Designing a minibinder against a ShTK domain protein

The target is a ShTK domain protein from Metastrongylidae, a family of parasitic nematodes, and the sequence used here may be just one domain of it. The site is formed by short helices and nearby loops from two cysteine-rich stretches, and it mixes aromatic, aliphatic and charged side chains.

Target sequence: MSGSRFEIAPVTTTTPTTTTTATPCVDRVNPRTGVSDCPNRANLCNDRLYFTLMTQQCPKTCNRCPGTPGATQAPPSTPRCQDLVSPTTGVSDCPRMSSFCRNTLYSTLMRQQCPRTCGYCT

Starting binder, 94 residues: NPLVRSALRKLQFFIMMPHHKSKTAEEYVRRAKKELRRLQRRFPKSKRANRLFEELIRAAEEIARKNKRLGYPEEFAMDAIYEYAMDKINKFLQ

A model of the two together, with the target as the first chain:
């Protein structure tokens, strides 16, 4: 079984000089146009209000590609495989939000709130 | 402390929920402010938490105004507000 040994997959190497199987550092493209909006928004890279969003959507444009320190790779942090329900309505909104499962802006929250809908667990 | 922690987790959920149902940054901000002010009243003695709530309100309003002035789409403003809030809440909970 050669896959996992070669993979060095967890890439949790902290050594700065290791052959990092770096996560691909790419700017998000606009799915409607097929091109990135990041160059047009580069002035926001260091804006206090947009910093986190720009780091996640535009890491190459903002020169943050070496990986964000402290990015947790805690995939499932919930011990239960259950979508949360709205306390207001008593119904889960997760099925209507399944398109957000692959959206990097919501991935942490979707893993915590909608893990079954997003297929993070079964 | 545990009650504030639980309330912040619910706030993270509500911020996402208003974004999903909101079509404009103004509506998103209005709904988020309503919830944040409710939390301020529930925890009047938690001064650190109340400073977080106030910061989130101000940042949301400022992002909505700046995004509109810059002419960026409403979704971009709501995404920025969401990510700002999530980052601040996560750091507060650590």
């Amino acid at each position: 079984m050669s896959g996992s040994r070669f993979e060095i997959a967890p890439v949790t190497t902290t050594t700065p000089t290791t052959t990092t199987t770096a996560t691909p550092c790419v700017d998000r493209v606009n799915p409607r146009t097929g091109v990135s909006d990041c160059p047009n928004r580069a002035n926001l890279c260091n804006d206090r209000l947009y910093f986190t969003l720009m780091t996640q959507q535009c890491p190459k444009t903002c020169n943050r590609c070496p990986g964000t320190p402290g990015a947790t790779q805690a995939p499932p942090s919930t011990p239960r495989c259950q979508d949360l329900v709205s306390p207001t309505t008593g119904v889960s909104d997760c099925p209507r939000m399944s398109s957000f499962c692959r959206n990097t802006l919501y991935s942490t929250l979707m893993r915590q709130q909608c893990p079954r809908t997003c297929g993070y667990c079964t | 402390n545990p009650l504030v922690r639980s309330a912040l987790r619910k706030l993270q959920f509500f911020i996402m929920m208003p974004h999903h149902k909101s079509k404009t940054a103004e509506e998103y901000v209005r709904r988020a402010k309503k919830e944040l002010r409710r939390l301020q009243r529930r925890f009047p003695k938690s001064k650190r938490a109340n400073r977080l709530f106030e910061e989130l309100i101000r940042a949301a309003e400022e992002i909505a105004r700046k995004n509109k002035r810059l002419g960026y789409p409403e979704e971009f403003a709501m995404d920025a507000i969401y990510e700002y809030a999530m980052d601040k809440i996560n750091k507060f909970l650590q």

All the structures and binding effects described here come from computation, and none has been measured in a laboratory. Each candidate is made from the best design so far, called the parent, and compared with it.

The first candidate combines Lys10→Arg in the binder's helix 1 with Glu83→Phe in helix 4, and predicted binding is improved. The starting design has no reliable placement on the target, but this one settles into a site. Arg10 hydrogen bonds to the backbone of target Val85 and rests against Pro87, while Phe83 nestles among the target's Thr52, Leu53, Gln56 and Leu105. A ring plausibly suits that partly greasy patch better than a carboxylate, though neither substitution is tested alone. Both are carried forward.

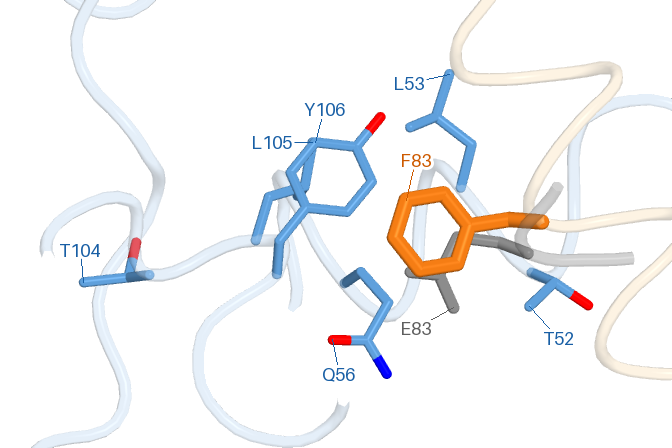
Glu83→Phe near target Thr52, Leu53, Gln56 and Leu105, with the old side chain gray, the new one orange and target residues blue. These views use one predicted model apiece and draw its polar contacts as dashes; only those that persist from model to model count as bonds in the text.

Pairing His19→Trp in helix 1 with Ala80→Ile in helix 4 makes the modelled interaction much weaker. In the parent, His19 touches target Phe100 and Tyr106 and hydrogen bonds to the latter, while Ala80 lies against target Tyr50 and Leu53. With both enlarged, the binder has no dependable pose. Either could be responsible.

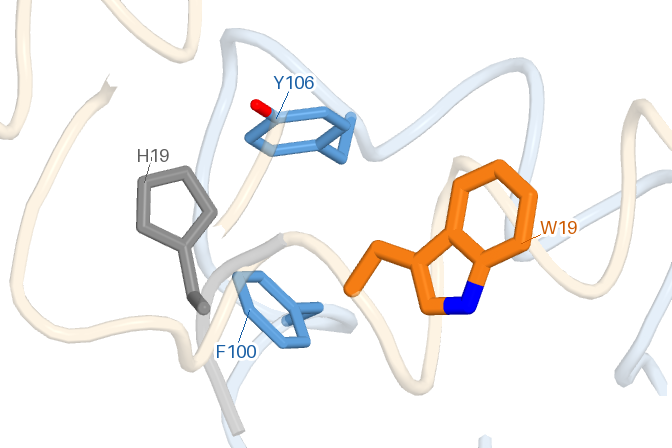
His19→Trp laid onto the parent's pose, beside target Phe100 and Tyr106.

With His20→Trp, in helix 1, predicted binding is essentially unchanged. The larger ring keeps the histidine's contact with target Phe100 and also reaches Arg96. There seems to be room for it but little to gain, and His20 stays.

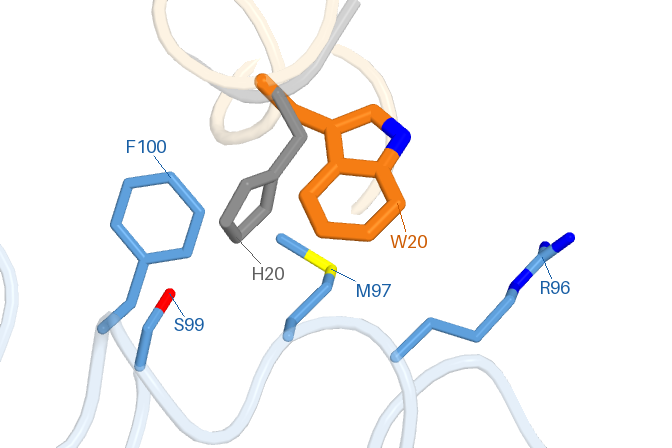
His20→Trp with target Arg96, Met97, Ser99 and Phe100.

Ala80→Met is predicted to weaken binding greatly. Alanine's methyl group fits against target Tyr50 and Leu53, whereas the methionine version cannot be placed with confidence. Helix 4 probably lies too close to the target here for even a flexible chain.

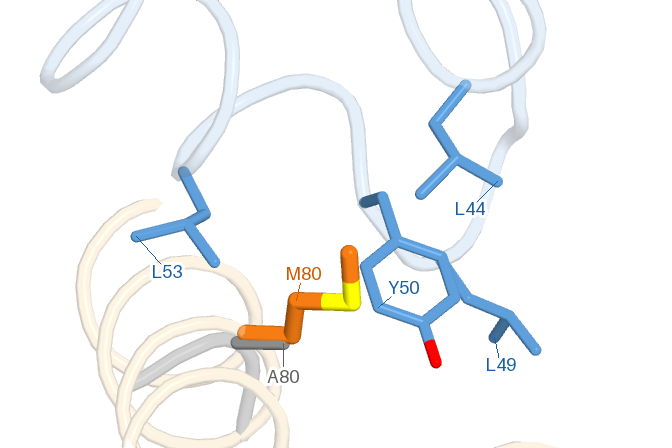
Ala80→Met laid onto the parent's pose, among target Leu44, Leu49, Tyr50 and Leu53.

Ala80→Trp ranks far worse than the parent. An indole might seem a good partner for target Tyr50 and Leu53, but the defined pose disappears. Hydrophobic chemistry is apparently no help without space to hold it.

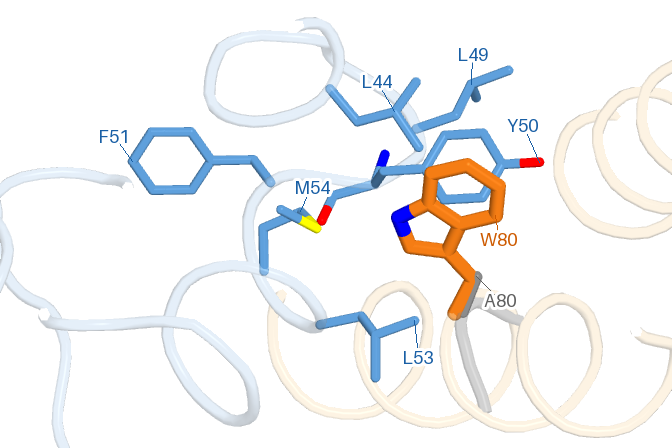
Ala80→Trp laid onto the parent's pose, near target Leu49, Tyr50, Leu53 and Met54.

The next candidate carries Asn67→Met in helix 3 and Glu75→Asp in helix 4, and predicted binding is sharply reduced. Asn67 makes backbone and side-chain hydrogen bonds with target Tyr50, while Glu75 has no consistent partner in this parent. The variant finds no convincing position. Losing the asparagine's amide is the likelier cause, although the pair leaves this open.

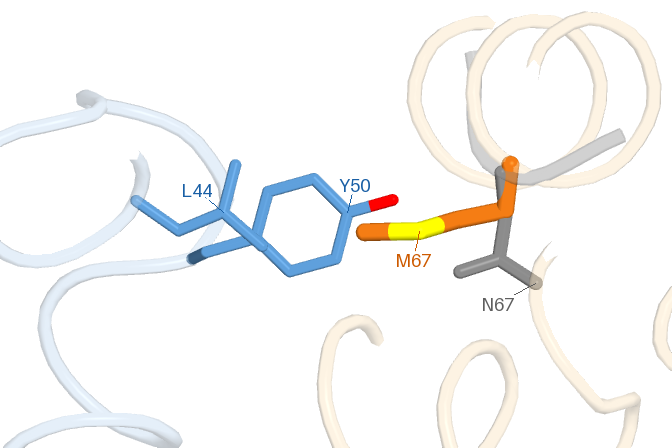
Asn67→Met laid onto the parent's pose, next to target Leu44 and Tyr50.

His19→Phe leaves predicted binding about where it was. Phenylalanine gives up the hydrogen bond to target Tyr106 and no longer holds steadily against that residue or Phe100. The histidine's contacts therefore look dispensable in this parent, but with nothing gained it is retained.

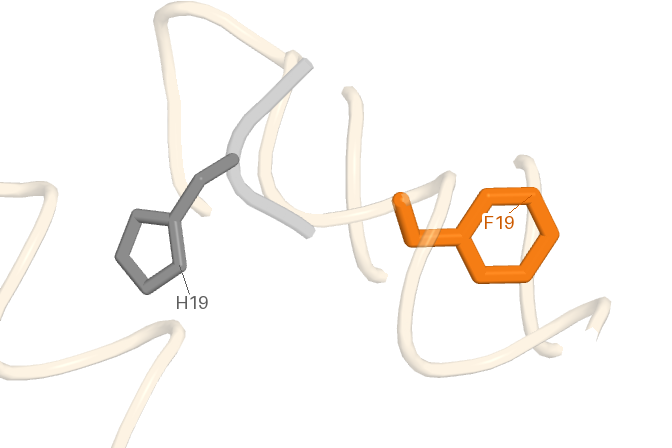
His19→Phe with the old binder laid onto the new pose and no target residue close enough to draw.

When Asn67→Tyr is tried alone, the modelled interaction gets much weaker. The hydrogen bonds to target Tyr50 vanish along with any trustworthy pose. Taken with the methionine variant, this suggests that the position needs a compact polar group.

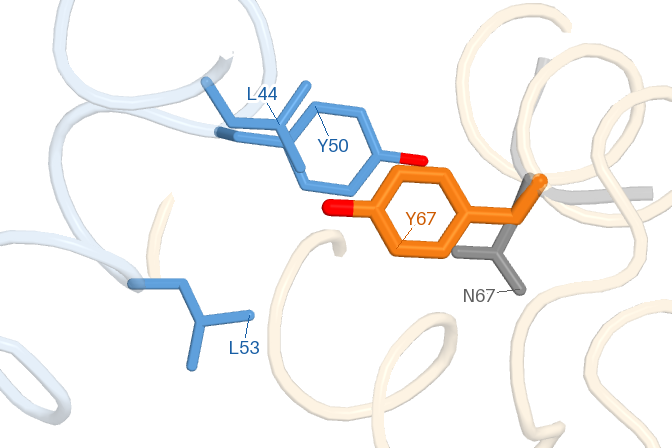
Asn67→Tyr laid onto the parent's pose, with target Leu44, Tyr50 and Leu53.

Ala80→Asn brings a large drop in predicted binding. Even this modest, polar replacement for the methyl group against target Tyr50 and Leu53 leaves the binder's placement uncertain. Every residue tried here is bigger than alanine, so crowding is the simplest shared explanation.

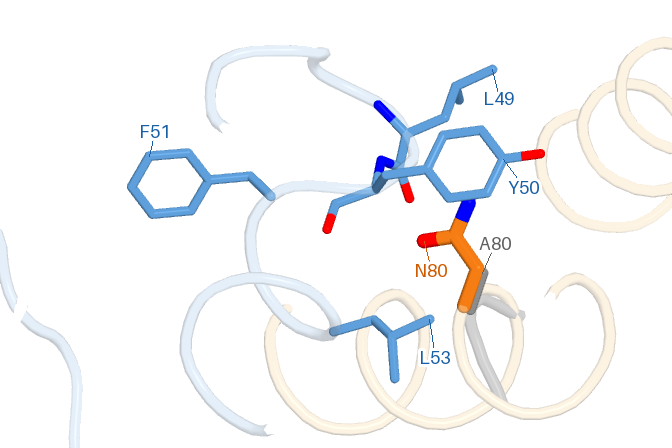
Ala80→Asn laid onto the parent's pose, near target Leu49, Tyr50, Phe51 and Leu53.

One position earlier in helix 4, Asp79→Pro ranks worse. The aspartate touches target Leu53 and Leu105 and hydrogen bonds to Tyr106, but the proline variant has no well-defined binding mode. Proline lacks a backbone amide hydrogen, so it may distort the helix as well as removing those contacts.

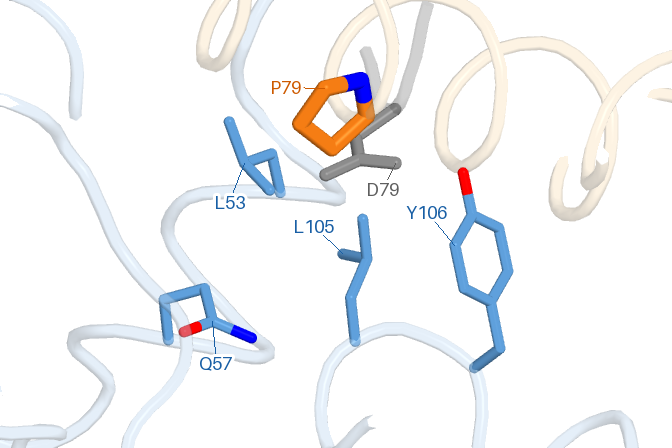
Asp79→Pro with target Leu53, Gln57, Leu105 and Tyr106.

Met17→Glu, in helix 1, is predicted to strengthen binding greatly. Methionine lies across the target's Met97, Phe100, Tyr106 and Leu109. Glutamate keeps only Met97 from that patch but forms a salt bridge with target Arg96. Its neighbors adjust too: binder Arg10 pairs with target Asp93, and binder Arg9 meets target Leu84 and Gln113. Meanwhile, binder Phe13 leaves target Cys94, and binder Asp79 leaves target Leu105. The gain probably comes from complementary charges seating helix 1 better. This candidate becomes the parent.

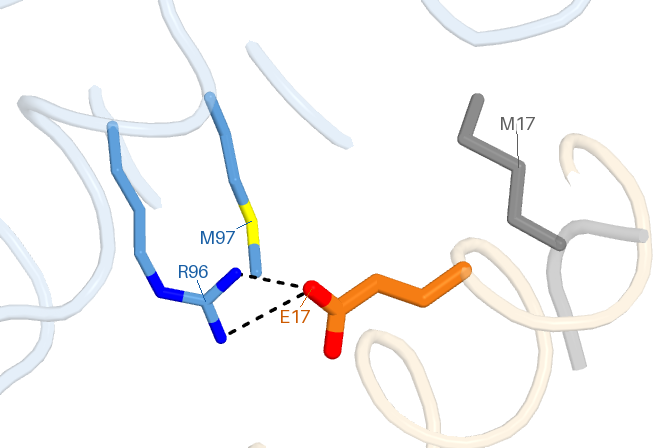
Met17→Glu with the old binder laid onto the new pose, beside target Arg96 and Met97.

In the loop before helix 4, Pro73→Tyr reduces predicted binding. Proline only grazes target Arg41, and tyrosine finds no lasting partner. So small a contact change does not explain the decline.

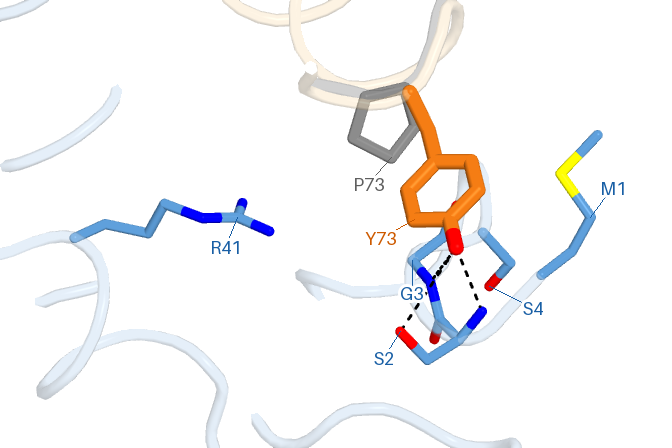
Pro73→Tyr with target Arg41 and the N-terminal residues Met1 to Ser4.

Combining Pro2→Ile, at the start of helix 1, with Pro73→Asp makes the modelled interaction stronger. Position 2 has no regular target contact before or after, and Asp73 just brushes target Arg41, as proline did. Nearby, binder Phe76 gains a contact with target Met54. A negative charge near Arg41 may help, but no salt bridge appears and the credit cannot be divided. Both substitutions pass into the parent.

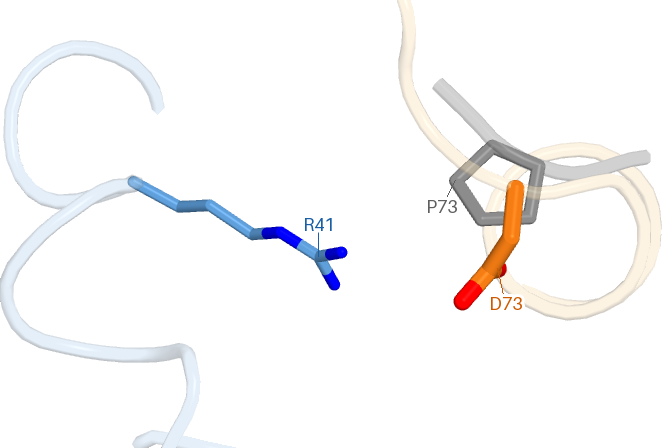
Pro73→Asp beside target Arg41.

Phe53→Leu, in the binder's helix 3, improves predicted binding and is kept. Neither side chain makes sustained contact with the target, so the interface offers no explanation. A change in the binder's internal packing is one possibility.

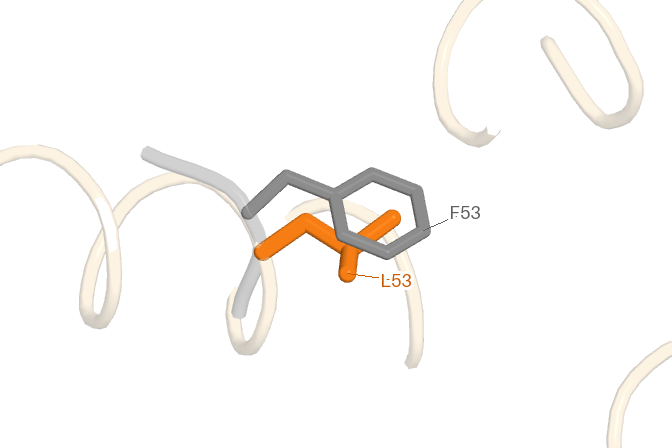
Binder Phe53→Leu, with no target residue near enough to draw.

A candidate with His19→Ile and Asp79→Arg ranks far worse. Ile19 touches target Leu105 and Tyr106 but cannot make the histidine's hydrogen bond. Arg79 trades the aspartate's contact with target Leu53 for Leu105 and brings its positive charge close to target Arg28. Binder Asp73 also ends up near a like charge, target Asp37. Binder Phe83 picks up target Gln57, but binder His20 loses its backbone hydrogen bond with target Tyr106, and binder Phe76 loses target Met54. Repulsion is a reasonable suspect, though the two substitutions are not separated.

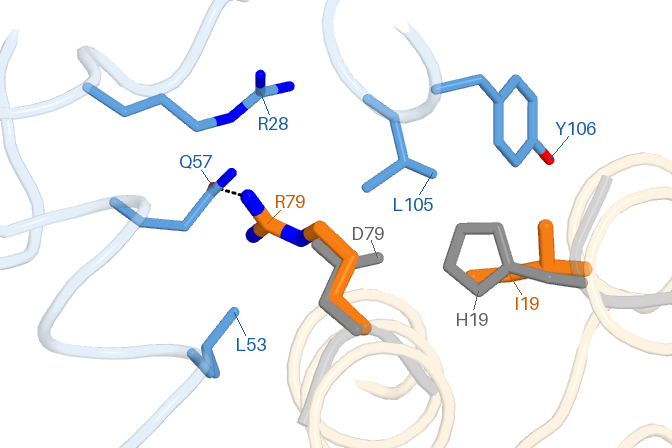
Asp79→Arg and His19→Ile with target Arg28, Leu53, Gln57, Leu105 and Tyr106.

With Arg10→Met and Asp73→Asn together, predicted binding falls steeply. Met10 leans on target Leu84 and Ser86 in place of the salt bridge to Asp93, while Asn73 keeps the faint contact with target Arg41. Binder Arg9 comes away from target Leu84 and Gln113, and binder Met16 from target Met110. These losses cluster in helix 1, which points toward the missing salt bridge, although neutralizing position 73 may contribute.

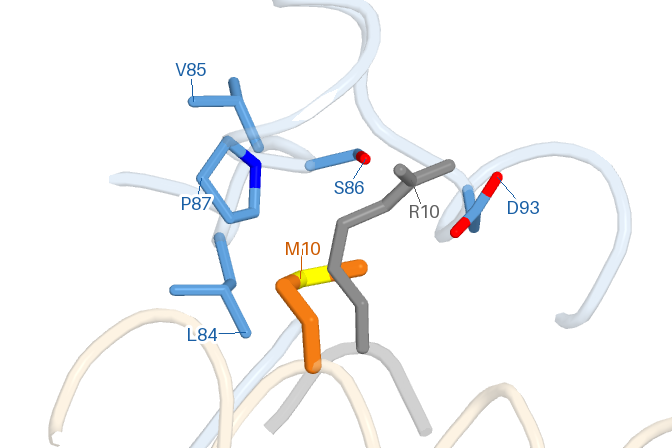
Arg10→Met with target Leu84, Val85, Ser86, Pro87 and Asp93.

Asp79→Gly is predicted to weaken binding. The aspartate's contact with target Leu53 dwindles to almost nothing. Binder Tyr84 gains some packing against target Arg48, but binder Asn67 loses its hydrogen bonds with target Tyr50. Like proline, glycine is a poor helix former, and it may loosen this side of the interface.

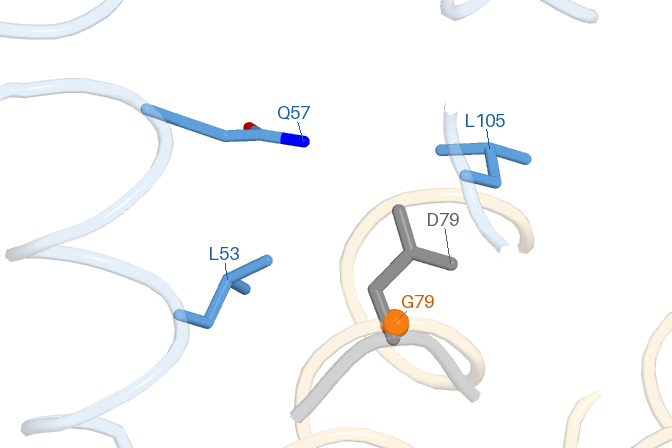
Asp79→Gly near target Leu53, Gln57 and Leu105.

After Tyr84→Glu, in helix 4, the modelled interaction is much weaker. Tyrosine hydrogen bonds to target Arg48 and covers Leu49. Glutamate might be expected to pair with the arginine, yet it scarcely reaches either residue. Binder Ile63 gains a contact with target Tyr50, while binder Asn67 loses its hydrogen bonds there. The ring's reach and nonpolar surface seem to matter more than an opposite charge.

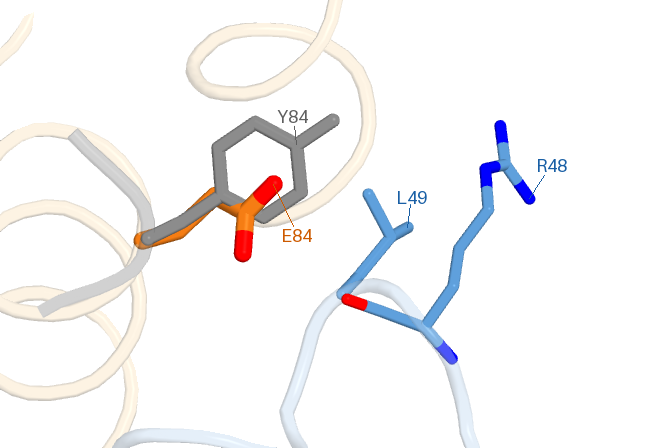
Tyr84→Glu beside target Arg48 and Leu49.

The best design overall is the Phe53→Leu candidate, which also carries Pro2→Ile, Lys10→Arg, Met17→Glu, Pro73→Asp and Glu83→Phe. It ranks far better than the start, and its interface is predicted with confidence.

Final sequence: NILVRSALRRLQFFIMEPHHKSKTAEEYVRRAKKELRRLQRRFPKSKRANRLLEELIRAAEEIARKNKRLGYDEEFAMDAIYFYAMDKINKFLQ

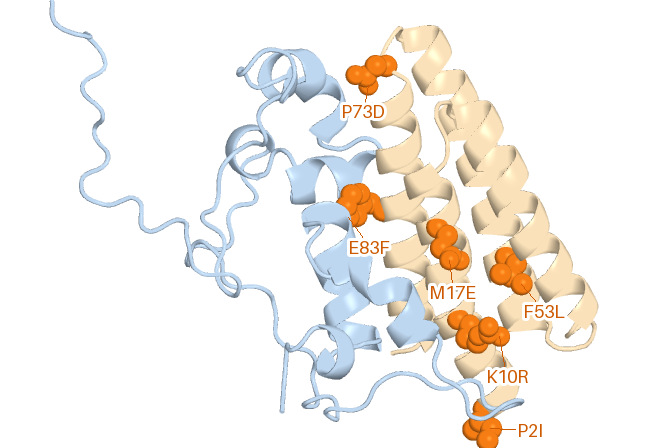
The final complex, with the target pale blue, the binder pale orange and side chains that differ from the start shown as orange spheres.

For this target, the predictions favor a binder that covers two hydrophobic patches and matches the charges around them. On one side, helix 1 lays Phe13 and Met16 across the target's Met97, Phe100, Tyr106 and Leu109. Beside them, it does best with a positive side chain at binder position 10 for target Asp93 and a negative one at 17 for target Arg96. Extra aromatic bulk at binder positions 19 and 20 brings no predicted benefit.

On the other side, helix 4 sets Phe76 and Phe83 against the surface around target Leu53, with a tiny alanine between them at position 80. The predictions favor a compact hydrogen-bonding asparagine at binder position 67 for target Tyr50, and a tyrosine at 84 for target Arg48 and Leu49. Salt bridges from binder Glu62, Lys66 and Glu75 to target Arg48, Asp47 and Arg32, respectively, complete the modelled rim, though none is tested alone. The changes to avoid are enlarging Ala80 or Asn67, replacing Tyr84 with glutamate, putting proline or glycine at 79 and, less certainly, removing the charge at 10 or placing a positive one near target Arg28.